# Fitting an antibody to a charged site on a DUF3575 protein

A surface crowded with charges of both signs poses a hard problem. Every polar group that a binder covers gives up its water and needs a replacement partner, and a side chain attracted by one neighbour may be repelled by the next. Our example is a largely β-strand site on a DUF3575 domain-containing protein from a Marinimicrobia bacterium, where acids and bases lie among serines and some nonpolar residues.

Target sequence: MKRMIFIMALSLPVAQGQLIKLLPSWTTYSSKGLFDHRGGFSFYSVSKVRSLSEKRQLHLSAGSSLFIHSVTAGMRNDFDSPLSFFNRSYAVTSLALWALPTQTSESMNLRPVASVSLGLEKDLSEKTSLHMGLLIGGSVSGKGSGVDIYPVPTLSYVKRW

The binder is an antibody Fv with a heavy chain (HC) and a light chain (LC), each numbered sequentially rather than by an antibody convention.

Starting design: VH: QVQLVQSGSEVKKPGASVTVSCKASGYTKDRDKMHWVRQAPGQGLEWIGWIFLNPGGQNYGQKFEDRVSMTRETSISTAYMELRSLRSDDTAVYYCLTYREYADGMNDYWGQGTLVTVSS VL: DIQMTQSPSTLSASVGDRVTITCRASQTIGNKLAWYQQKPGKAPNILIYKASIVNNGVPARFSGGGSGTEFTLTISGLQPDDFATYYCQQDKGRKLTFGQGTKVEIK

Predicted complex (target, then binder):
């Protein structure tokens, strides 16, 4: 248990460090909470974001939940909010690579997951916001039949750095 | 806190150009617009246009499309507004403005204003 | 472009009066309207946004109403600090427009 947690902690900081170094001109965000909106199925993530227009962004993220580390690439589109309390709504499409450690070796089980997220954003301050919504991910089953589906709620506190 | 600091007052002759700068200290959120608004002495507020500081892109009021250019220097968080072919009725205080709704209300941030005087 | 027309242009009133300023849009803007106050020699500041939401720190005597094309700003129980110029501003389009302003003067 402690060695597996230690290995996961080491691989995540390395991935996040490489992401920061490779994209110095992109804007850095962190998120934490229940699954974030970016498609990695992460409780905690660091993201690099490039705005393509007023309404469209690209992101690359590295994050984790308990035992899953992920690297995610995605695109976000913004729309008007249907509810007055929220500043905007969004749709995110993404492709994540899940890494799951194994007990019998130090290798990782890698699983590609495509996802769509829909949600609402409330700006809390100049640098912080709240995101809430729904995320549905899917990956191809290894047995050649069907697709595994992963629906989750999203709720996260997001900070710009 | 976001603070907007503008360049100093200018006196210009008709036909010249002026460039007013607006430096944003403190971070603004990505995709926030920087607006330019002017006010002639004794007159109301007139919108000139907006520019995104990040990623870029602008939109001008129809009255100004032929004479205004807005640019930015993202590395120093500075927006620029150039007004060309100045006329005496361009004499005004020029403001930069950004605003955004947050959980506890709407924050509007105005520059201190830059007086541009156009005279013979 | 969406044109914003304010009325009246000037309004004379006494301390304690109830005053109402009207703003009309040339096409529907839903609730995408803000009210600004400007005192002489100062930049404007926002009082009301989304037509009716009173901003933080704004006294309760200010209220906003209306939707679509017709909007009002009401000051109940006018105070000495309220003698200023008021502007409506639409934010529905990709371009902003301001009303021409209403100067509230002491009678």
């Amino acid at each position: 248990m402690k060695r597996m947690i230690f290995i996961m902690a080491l691989s995540l900081p390395v991935a996040q460090g490489q992401l920061i170094k490779l994209l110095p001109s992109w804007t850095t965000y962190s998120s934490k909470g229940l699954f974030d909106h970016r498609g990695g199925f992460s409780f905690y993530s660091v993201s690099k974001v490039r705005s393509l227009s007023e309404k469209r962004q690209l992101h690359l993220s590295a994050g984790s939940s308990l035992f899953i580390h992920s690297v995610t690439a995605g695109m976000r589109n913004d729309f008007d909010s249907p509810l007055s309390f929220f500043n905007r709504s969004y749709a995110v499409t993404s492709l994540a690579l899940w890494a799951l450690p194994t007990q019998t070796s130090e290798s990782m089980n890698l699983r590609p997951v495509a996802s769509v997220s829909l949600g609402l954003e409330k700006d809390l301050s100049e640098k912080t916001s709240l995101h809430m919504g729904l995320l549905i991910g899917g990956s191809v089953s290894g047995k050649g039949s069907g697709v595994d589906i992963y629906p989750v709620p999203t709720l996260s506190y997001v900070k710009r750095w | 806190q976001v603070q907007l600091v503008q360049s100093g007052s200018e006196v210009k002759k008709p036909g010249a150009s002026v460039t007013v700068s607006c430096k944003a200290s403190g971070y603004t959120k990505d995709r926030d617009k920087m607006h330019w608004v002017r006010q002639a002495p004794g007159q109301g507020l007139e919108w000139i246009g907006w520019i995104f500081l990040n990623p870029g892109g602008q939109n001008y009021g129809q009255k100004f499309e032929d004479r205004v250019s807005m640019t930015r220097e993202t590395s120093i968080s500075t927006a620029y507004m150039e007004l060309r072919s100045l006329r005496s009725d361009d004499t005004a205080v020029y403001y930069c403005l950004t605003y955004r709704e947050y959980a506890d209300g709407m924050n509007d941030y105005w520059g201190q204003g830059t007086l541009v005087t156009v005279s013979s | 472009d969406i044109q914003m027309t304010q009325s009246p242009s000037t309004l004379s009133a006494s301390v304690g009066d109830r005053v109402t300023i009207t703003c009309r849009a040339s096409q529907t803007i839903g609730n995408k309207l803000a009210w600004y106050q400007q005192k002489p020699g100062k930049a404007p500041n926002i009082l009301i946004y989304k037509a009716s939401i009173v901003n933080n720190g704004v006294p309760a005597r200010f209220s906003g109403g209306g939707s679509g094309t017709e909007f009002t700003l009401t000051i109940s129980g006018l105070q000495p600090d309220d003698f200023a110029t008021y502007y409506c501003q639409q934010d529905k389009g990709r371009k902003l427009t301001f009303g021409q302003g209403t100067k509230v003067e002491i009678k």

All structures and binding changes here are computed, and none has been checked by measurement. Each variant is compared with the parent, the best design up to that point. Binder residues are labelled HC or LC, and residues without a chain label belong to the target.

## 1. HC Y102K

HC Tyr102, in CDR-H3, lies along target Asp123, Leu124, Ser125 and Glu126. With lysine in its place, predicted binding is weaker.

The variant cannot be placed reliably on the target, so its contacts are unknown. Nearby acids might seem to invite a positive charge, but a slender, flexible lysine probably covers this stretch less well than a bulkier, uncharged group.

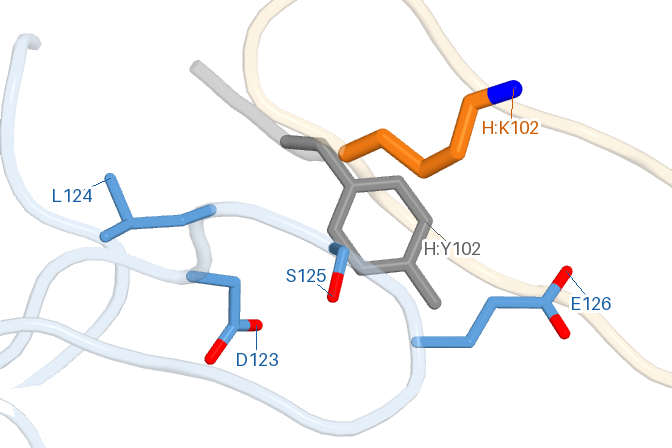
HC Y102K beside target Asp123 to Glu126, with the old side chain gray, the new one orange and target residues blue. Here and below, any dashes link polar atoms that lie close in one sampled model; the discussion ignores those that don't recur across predictions.

## 2. HC D30L/R31N

In CDR-H1, HC Asp30 hydrogen-bonds to target Thr27 and Tyr29. HC Arg31 forms a salt bridge with Asp78 and touches Glu54 and Gln57, though it also sits near the like charges of Arg76 and Arg88. Replacing both makes predicted binding much weaker.

No dependable pose emerges. Leucine has no side-chain hydrogen-bonding group and asparagine has no charge, so either loss could be responsible.

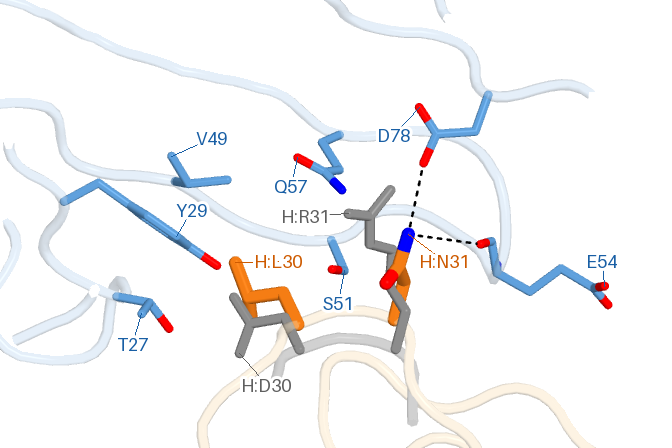
HC D30L/R31N with target Thr27, Tyr29, Glu54, Gln57 and Asp78.

## 3. HC Y109F/LC R94T

HC Tyr109, at the end of CDR-H3, hydrogen-bonds to target Glu126, while LC Arg94 in CDR-L3 pairs with Glu54. Predicted binding is essentially unchanged, and the parent stays.

Neither new residue keeps a steady hold on the target, although HC Thr28 now rests against Arg160. The lost interactions may be worth little, as is common when water can easily replace a polar partner.

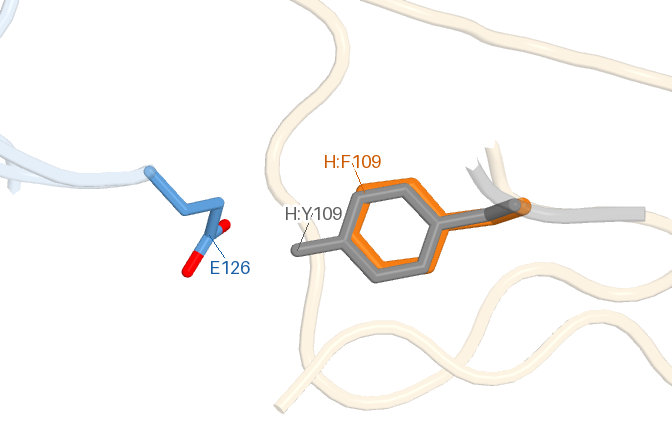
The HC Y109F substitution beside target Glu126.

## 4. HC E101L

HC Glu101 in CDR-H3 makes a salt bridge with target Lys122 and a backbone hydrogen bond to Asn87. Leucine here gives weaker predicted binding.

The modelled placement is uncertain. Since leucine still offers a backbone but cannot complement Lys122, the missing carboxylate is the likelier cause.

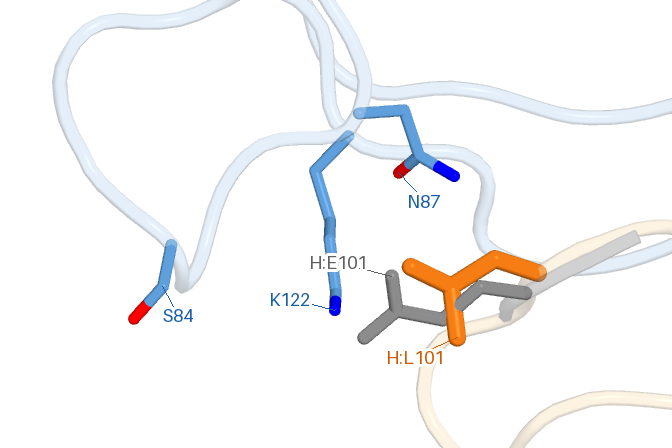
HC E101L with target Ser84, Asn87 and Lys122.

## 5. HC R31Y/LC R94T

This variant replaces the arginines that pair with target Asp78 (HC Arg31) and Glu54 (LC Arg94). Predicted binding is weaker.

There is no trustworthy pose to inspect. Because LC R94T was tolerated in variant 3, suspicion falls on HC R31Y, whose ring offers Asp78 no countercharge.

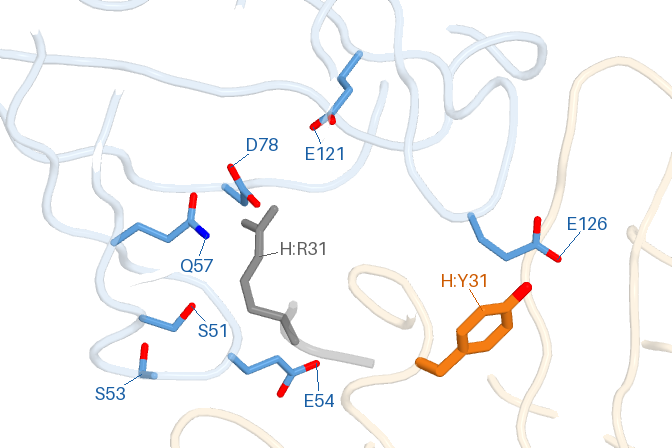
HC R31Y laid onto the parent's pose, near target Glu54, Gln57, Asp78 and Glu121.

## 6. HC Y27Q/D30S

HC Tyr27 in CDR-H1 has no lasting contact with the target, whereas HC Asp30 bonds to Thr27 and Tyr29. Together the substitutions leave predicted binding far weaker.

The binder's position is unresolved. Serine may be too short to reproduce the aspartate's bonds, and the HC Tyr27 ring may support the loop from within. The pair cannot separate these possibilities.

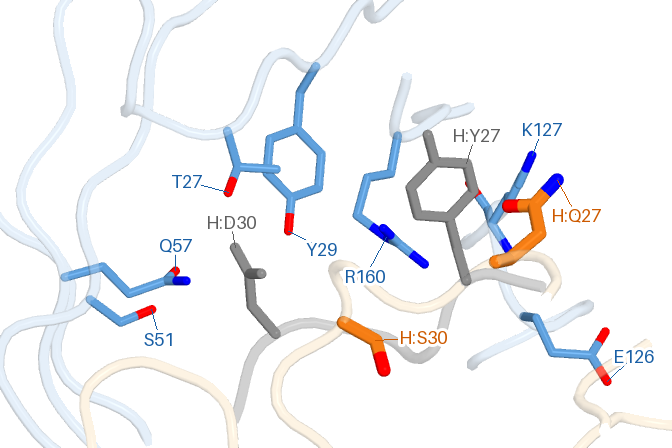
HC Y27Q/D30S laid onto the parent's pose, with target Thr27, Tyr29, Glu126 and Arg160.

## 7. HC R31H

Here HC Arg31, the partner of target Asp78, changes alone. With histidine, predicted binding is weaker.

Although the pose is unreliable, this isolates the position. Histidine is shorter and mostly neutral, as are the asparagine and tyrosine tried earlier. Reach and positive charge therefore seem to be worth the cost of approaching Arg76 and Arg88.

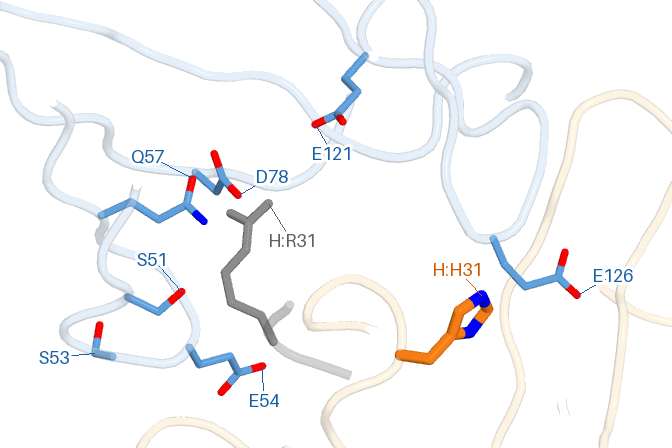
HC R31H laid onto the parent's pose, near target Glu54, Gln57, Asp78 and Glu121.

## 8. HC T28I/D30G

HC Thr28 in CDR-H1 makes a backbone hydrogen bond to target Arg160, close to where HC Asp30 meets Thr27 and Tyr29. Weaker predicted binding follows their replacement.

No clear binding arrangement is found. Glycine removes the carboxylate and may loosen the loop, but isoleucine could share the blame.

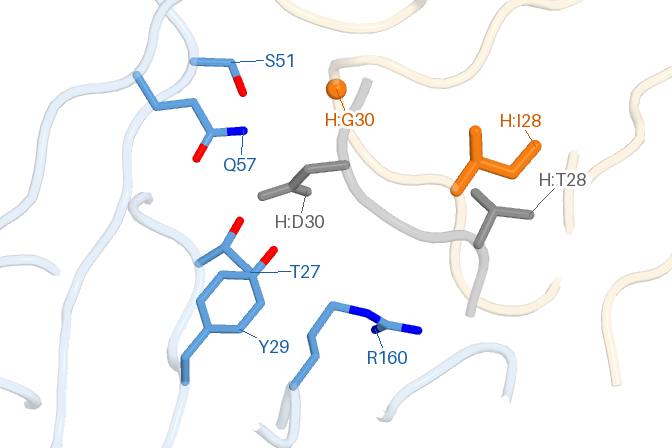
HC T28I/D30G with target Thr27, Tyr29 and Arg160.

## 9. HC N54K/G57A/Y102L

In CDR-H2, HC Asn54 grazes target Thr27 and HC Gly57 makes no steady contact. HC Tyr102 covers Asp123 to Glu126. Predicted binding is much stronger, and this variant becomes the parent.

HC Leu102 touches only Ser125 and Glu126, while the CDR-H2 contacts scarcely change. HC Arg100 gains a salt bridge with Glu126 and no longer lies against Asp123 or close to Arg88. HC Val2 loses touch with Glu126.

Leucine may provide the uncharged cover that lysine lacked while freeing HC Arg100 to find a better position. Still, none of these substitutions is tested alone, so the credit stays shared.

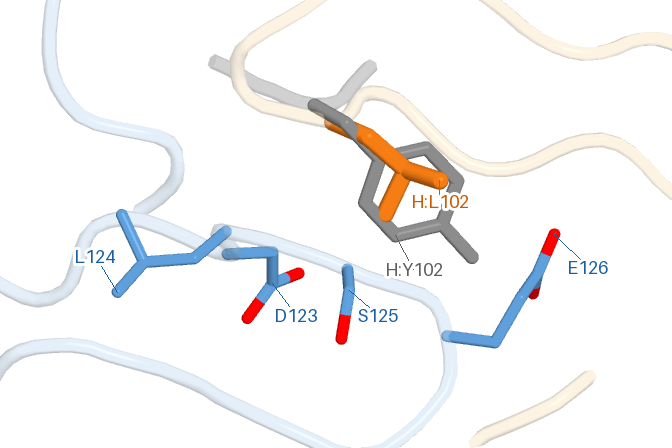
The HC Y102L substitution along target Asp123 to Glu126.

## 10. HC D30L/LC K32D

In the new parent, HC Asp30 hydrogen-bonds to target Thr27, and LC Lys32 in CDR-L1 forms a salt bridge with Asp80. The variant's predicted binding is much weaker.

Its pose cannot be trusted. Beyond the lost hydrogen bond, the charge reversal would set an acid opposite Asp80, and both changes plausibly hurt.

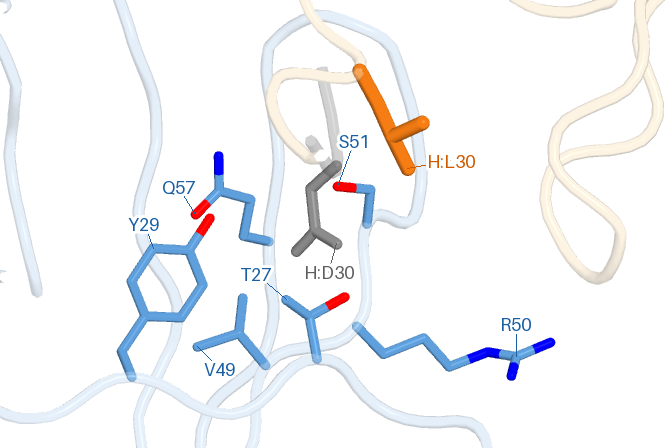
The HC D30L substitution near target Thr27, Tyr29, Val49 and Ser51.

## 11. HC P55A/A103I

HC Pro55 in CDR-H2 rests on target Ser51. HC Ala103 in CDR-H3 touches Leu124 and shares a backbone-to-backbone hydrogen bond with Asp123. Predicted binding is stronger, so both substitutions are carried forward.

HC Ile103 keeps these interactions and also reaches Phe85 and Lys122. HC Ala55 only brushes Ser51 and Leu52, HC Phe52 picks up Ser51, and HC Arg31 leaves Gln57. Isoleucine probably fills nonpolar space that alanine left empty, and its branched shape suits an extended backbone. A contribution from HC P55A cannot be excluded.

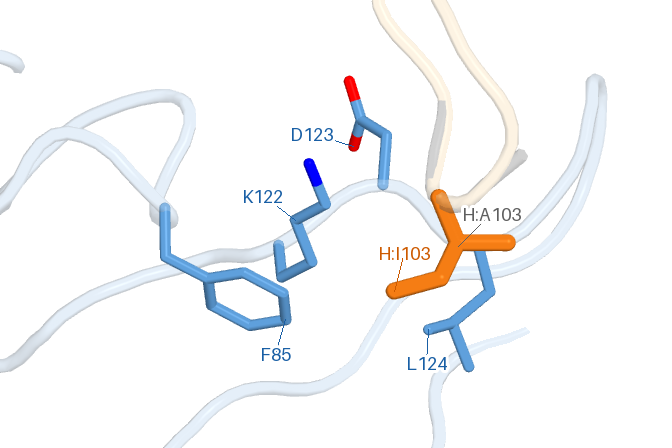
HC A103I among target Phe85, Lys122, Asp123 and Leu124.

## 12. HC F52L

HC Phe52 in CDR-H2 spans target Ser51, Ser53 and Glu54. With leucine, predicted binding is about the same, and the parent is retained.

HC Leu52 keeps Ser53 and Glu54, while HC Ala55 settles against Ser51. HC Lys33 gains a salt bridge with Glu54, and HC Asp30 loses Tyr29. These shifts may cancel, and an aromatic ring appears optional here.

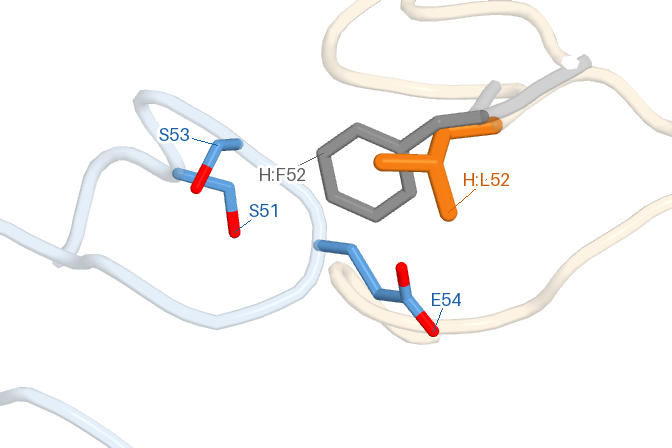
HC F52L beside target Ser51, Ser53 and Glu54.

## 13. HC R100K/Y109W

Both CDR-H3 residues engage target Glu126, HC Arg100 by a salt bridge and HC Tyr109 by a hydrogen bond. Changing them results in weaker predicted binding.

HC Lys100 lies against Asp123 without a salt bridge, and HC Leu102 shifts from Glu126 toward Asp123 and Leu124. HC Trp109 and HC Val2 merely touch Glu126. Keeping the charge may not be enough without arginine's forked end, although the bulky tryptophan could also be the disturbance.

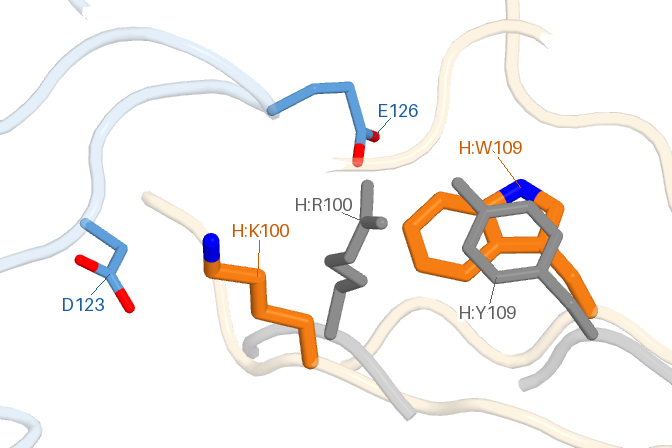
HC R100K/Y109W with target Asp123 and Glu126.

## 14. HC K29Y

HC Lys29 in CDR-H1 paired with target Asp123 in the starting design, but now only skims Ser125 and Glu126. Tyrosine gives stronger predicted binding and joins the parent.

HC Tyr29 hydrogen-bonds to Asp123 and lies against both Asp123 and Glu126. HC Asp30 moves from Thr27 toward Arg160, retaining a hydrogen bond to target Tyr29, and HC Ala57 meets Ser53. The likely benefit is that an underused lysine gives way to a rigid ring that both covers surface and supplies a hydroxyl to an acid.

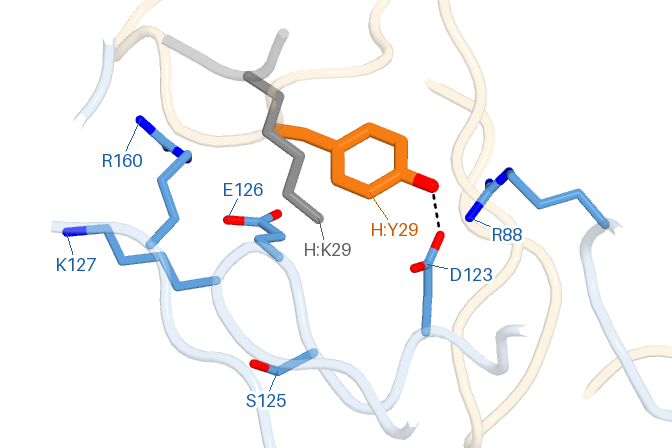
HC K29Y with target Asp123, Ser125, Glu126 and Arg160.

## 15. HC Y29Q/D30I/A55N

HC Tyr29 engages target Asp123 and Glu126, HC Asp30 contacts Tyr29 and Arg160, and HC Ala55 touches Ser51. With all three replaced, predicted binding is weaker.

New hydrogen bonds do form: HC Gln29 and HC Tyr109 to Glu126, and HC Asn55 to the Leu52 backbone. HC Ile30 meets Val49 and Ser51. However, HC Thr28 loses its bond to Arg160, and HC Ala57 leaves Ser53. The gains apparently fail to repay these losses and the removal of the ring and carboxylate.

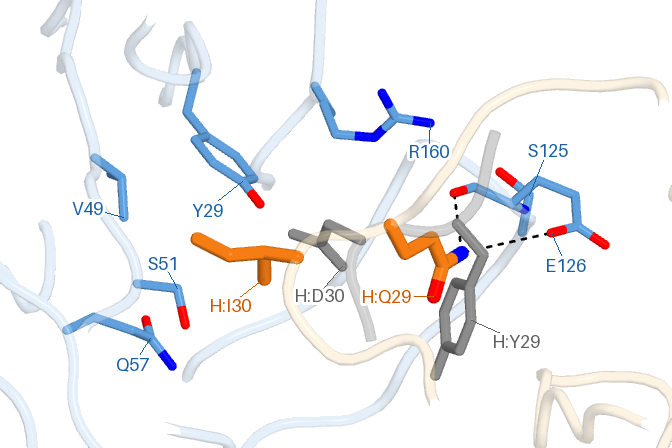
The HC Y29Q/D30I substitutions with target Tyr29, Val49, Ser51, Glu126 and Arg160.

## What this target wants

The best design is variant 14, which carries HC K29Y/N54K/P55A/G57A/Y102L/A103I. Its modelled interface is confident, and its predicted binding is much stronger than at the start.

Final design: VH: QVQLVQSGSEVKKPGASVTVSCKASGYTYDRDKMHWVRQAPGQGLEWIGWIFLKAGAQNYGQKFEDRVSMTRETSISTAYMELRSLRSDDTAVYYCLTYRELIDGMNDYWGQGTLVTVSS VL: DIQMTQSPSTLSASVGDRVTITCRASQTIGNKLAWYQQKPGKAPNILIYKASIVNNGVPARFSGGGSGTEFTLTISGLQPDDFATYYCQQDKGRKLTFGQGTKVEIK

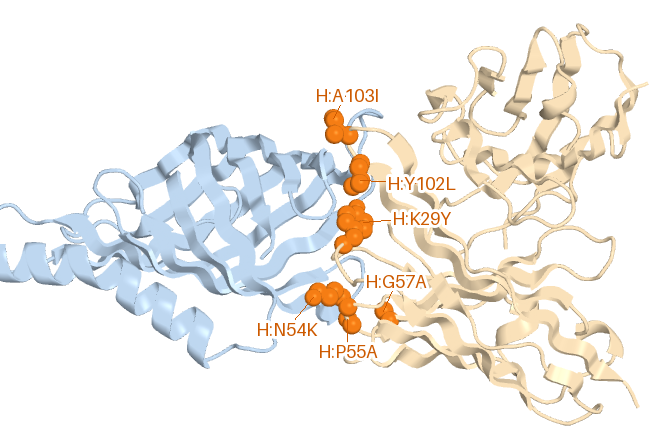
The final complex, with the target pale blue, the binder pale orange and side chains that differ from the start as orange spheres.

The predictions favor an interface carried by CDR-H1 and CDR-H3, with close cover over target Lys122 to Glu126. That means tyrosine at HC 29, an uncharged residue such as leucine at HC 102, and isoleucine at HC 103 reaching Phe85 and Leu124.

Around this patch they favor matched charges: HC Arg31 for Asp78 and Glu121, and HC Glu101 for Lys122. Keeping HC Asp30, HC Arg100 and LC Lys32 also looks prudent, though these were changed only in combination. Every variant lacking HC Asp30 fared worse. HC 52 tolerates leucine, and HC Y109F/LC R94T was neutral in the starting design.

The predictions argue against neutralizing or reversing the well-matched charges, placing lysine at HC 102 just because acids are near, and trading close packing for extra hydrogen bonds.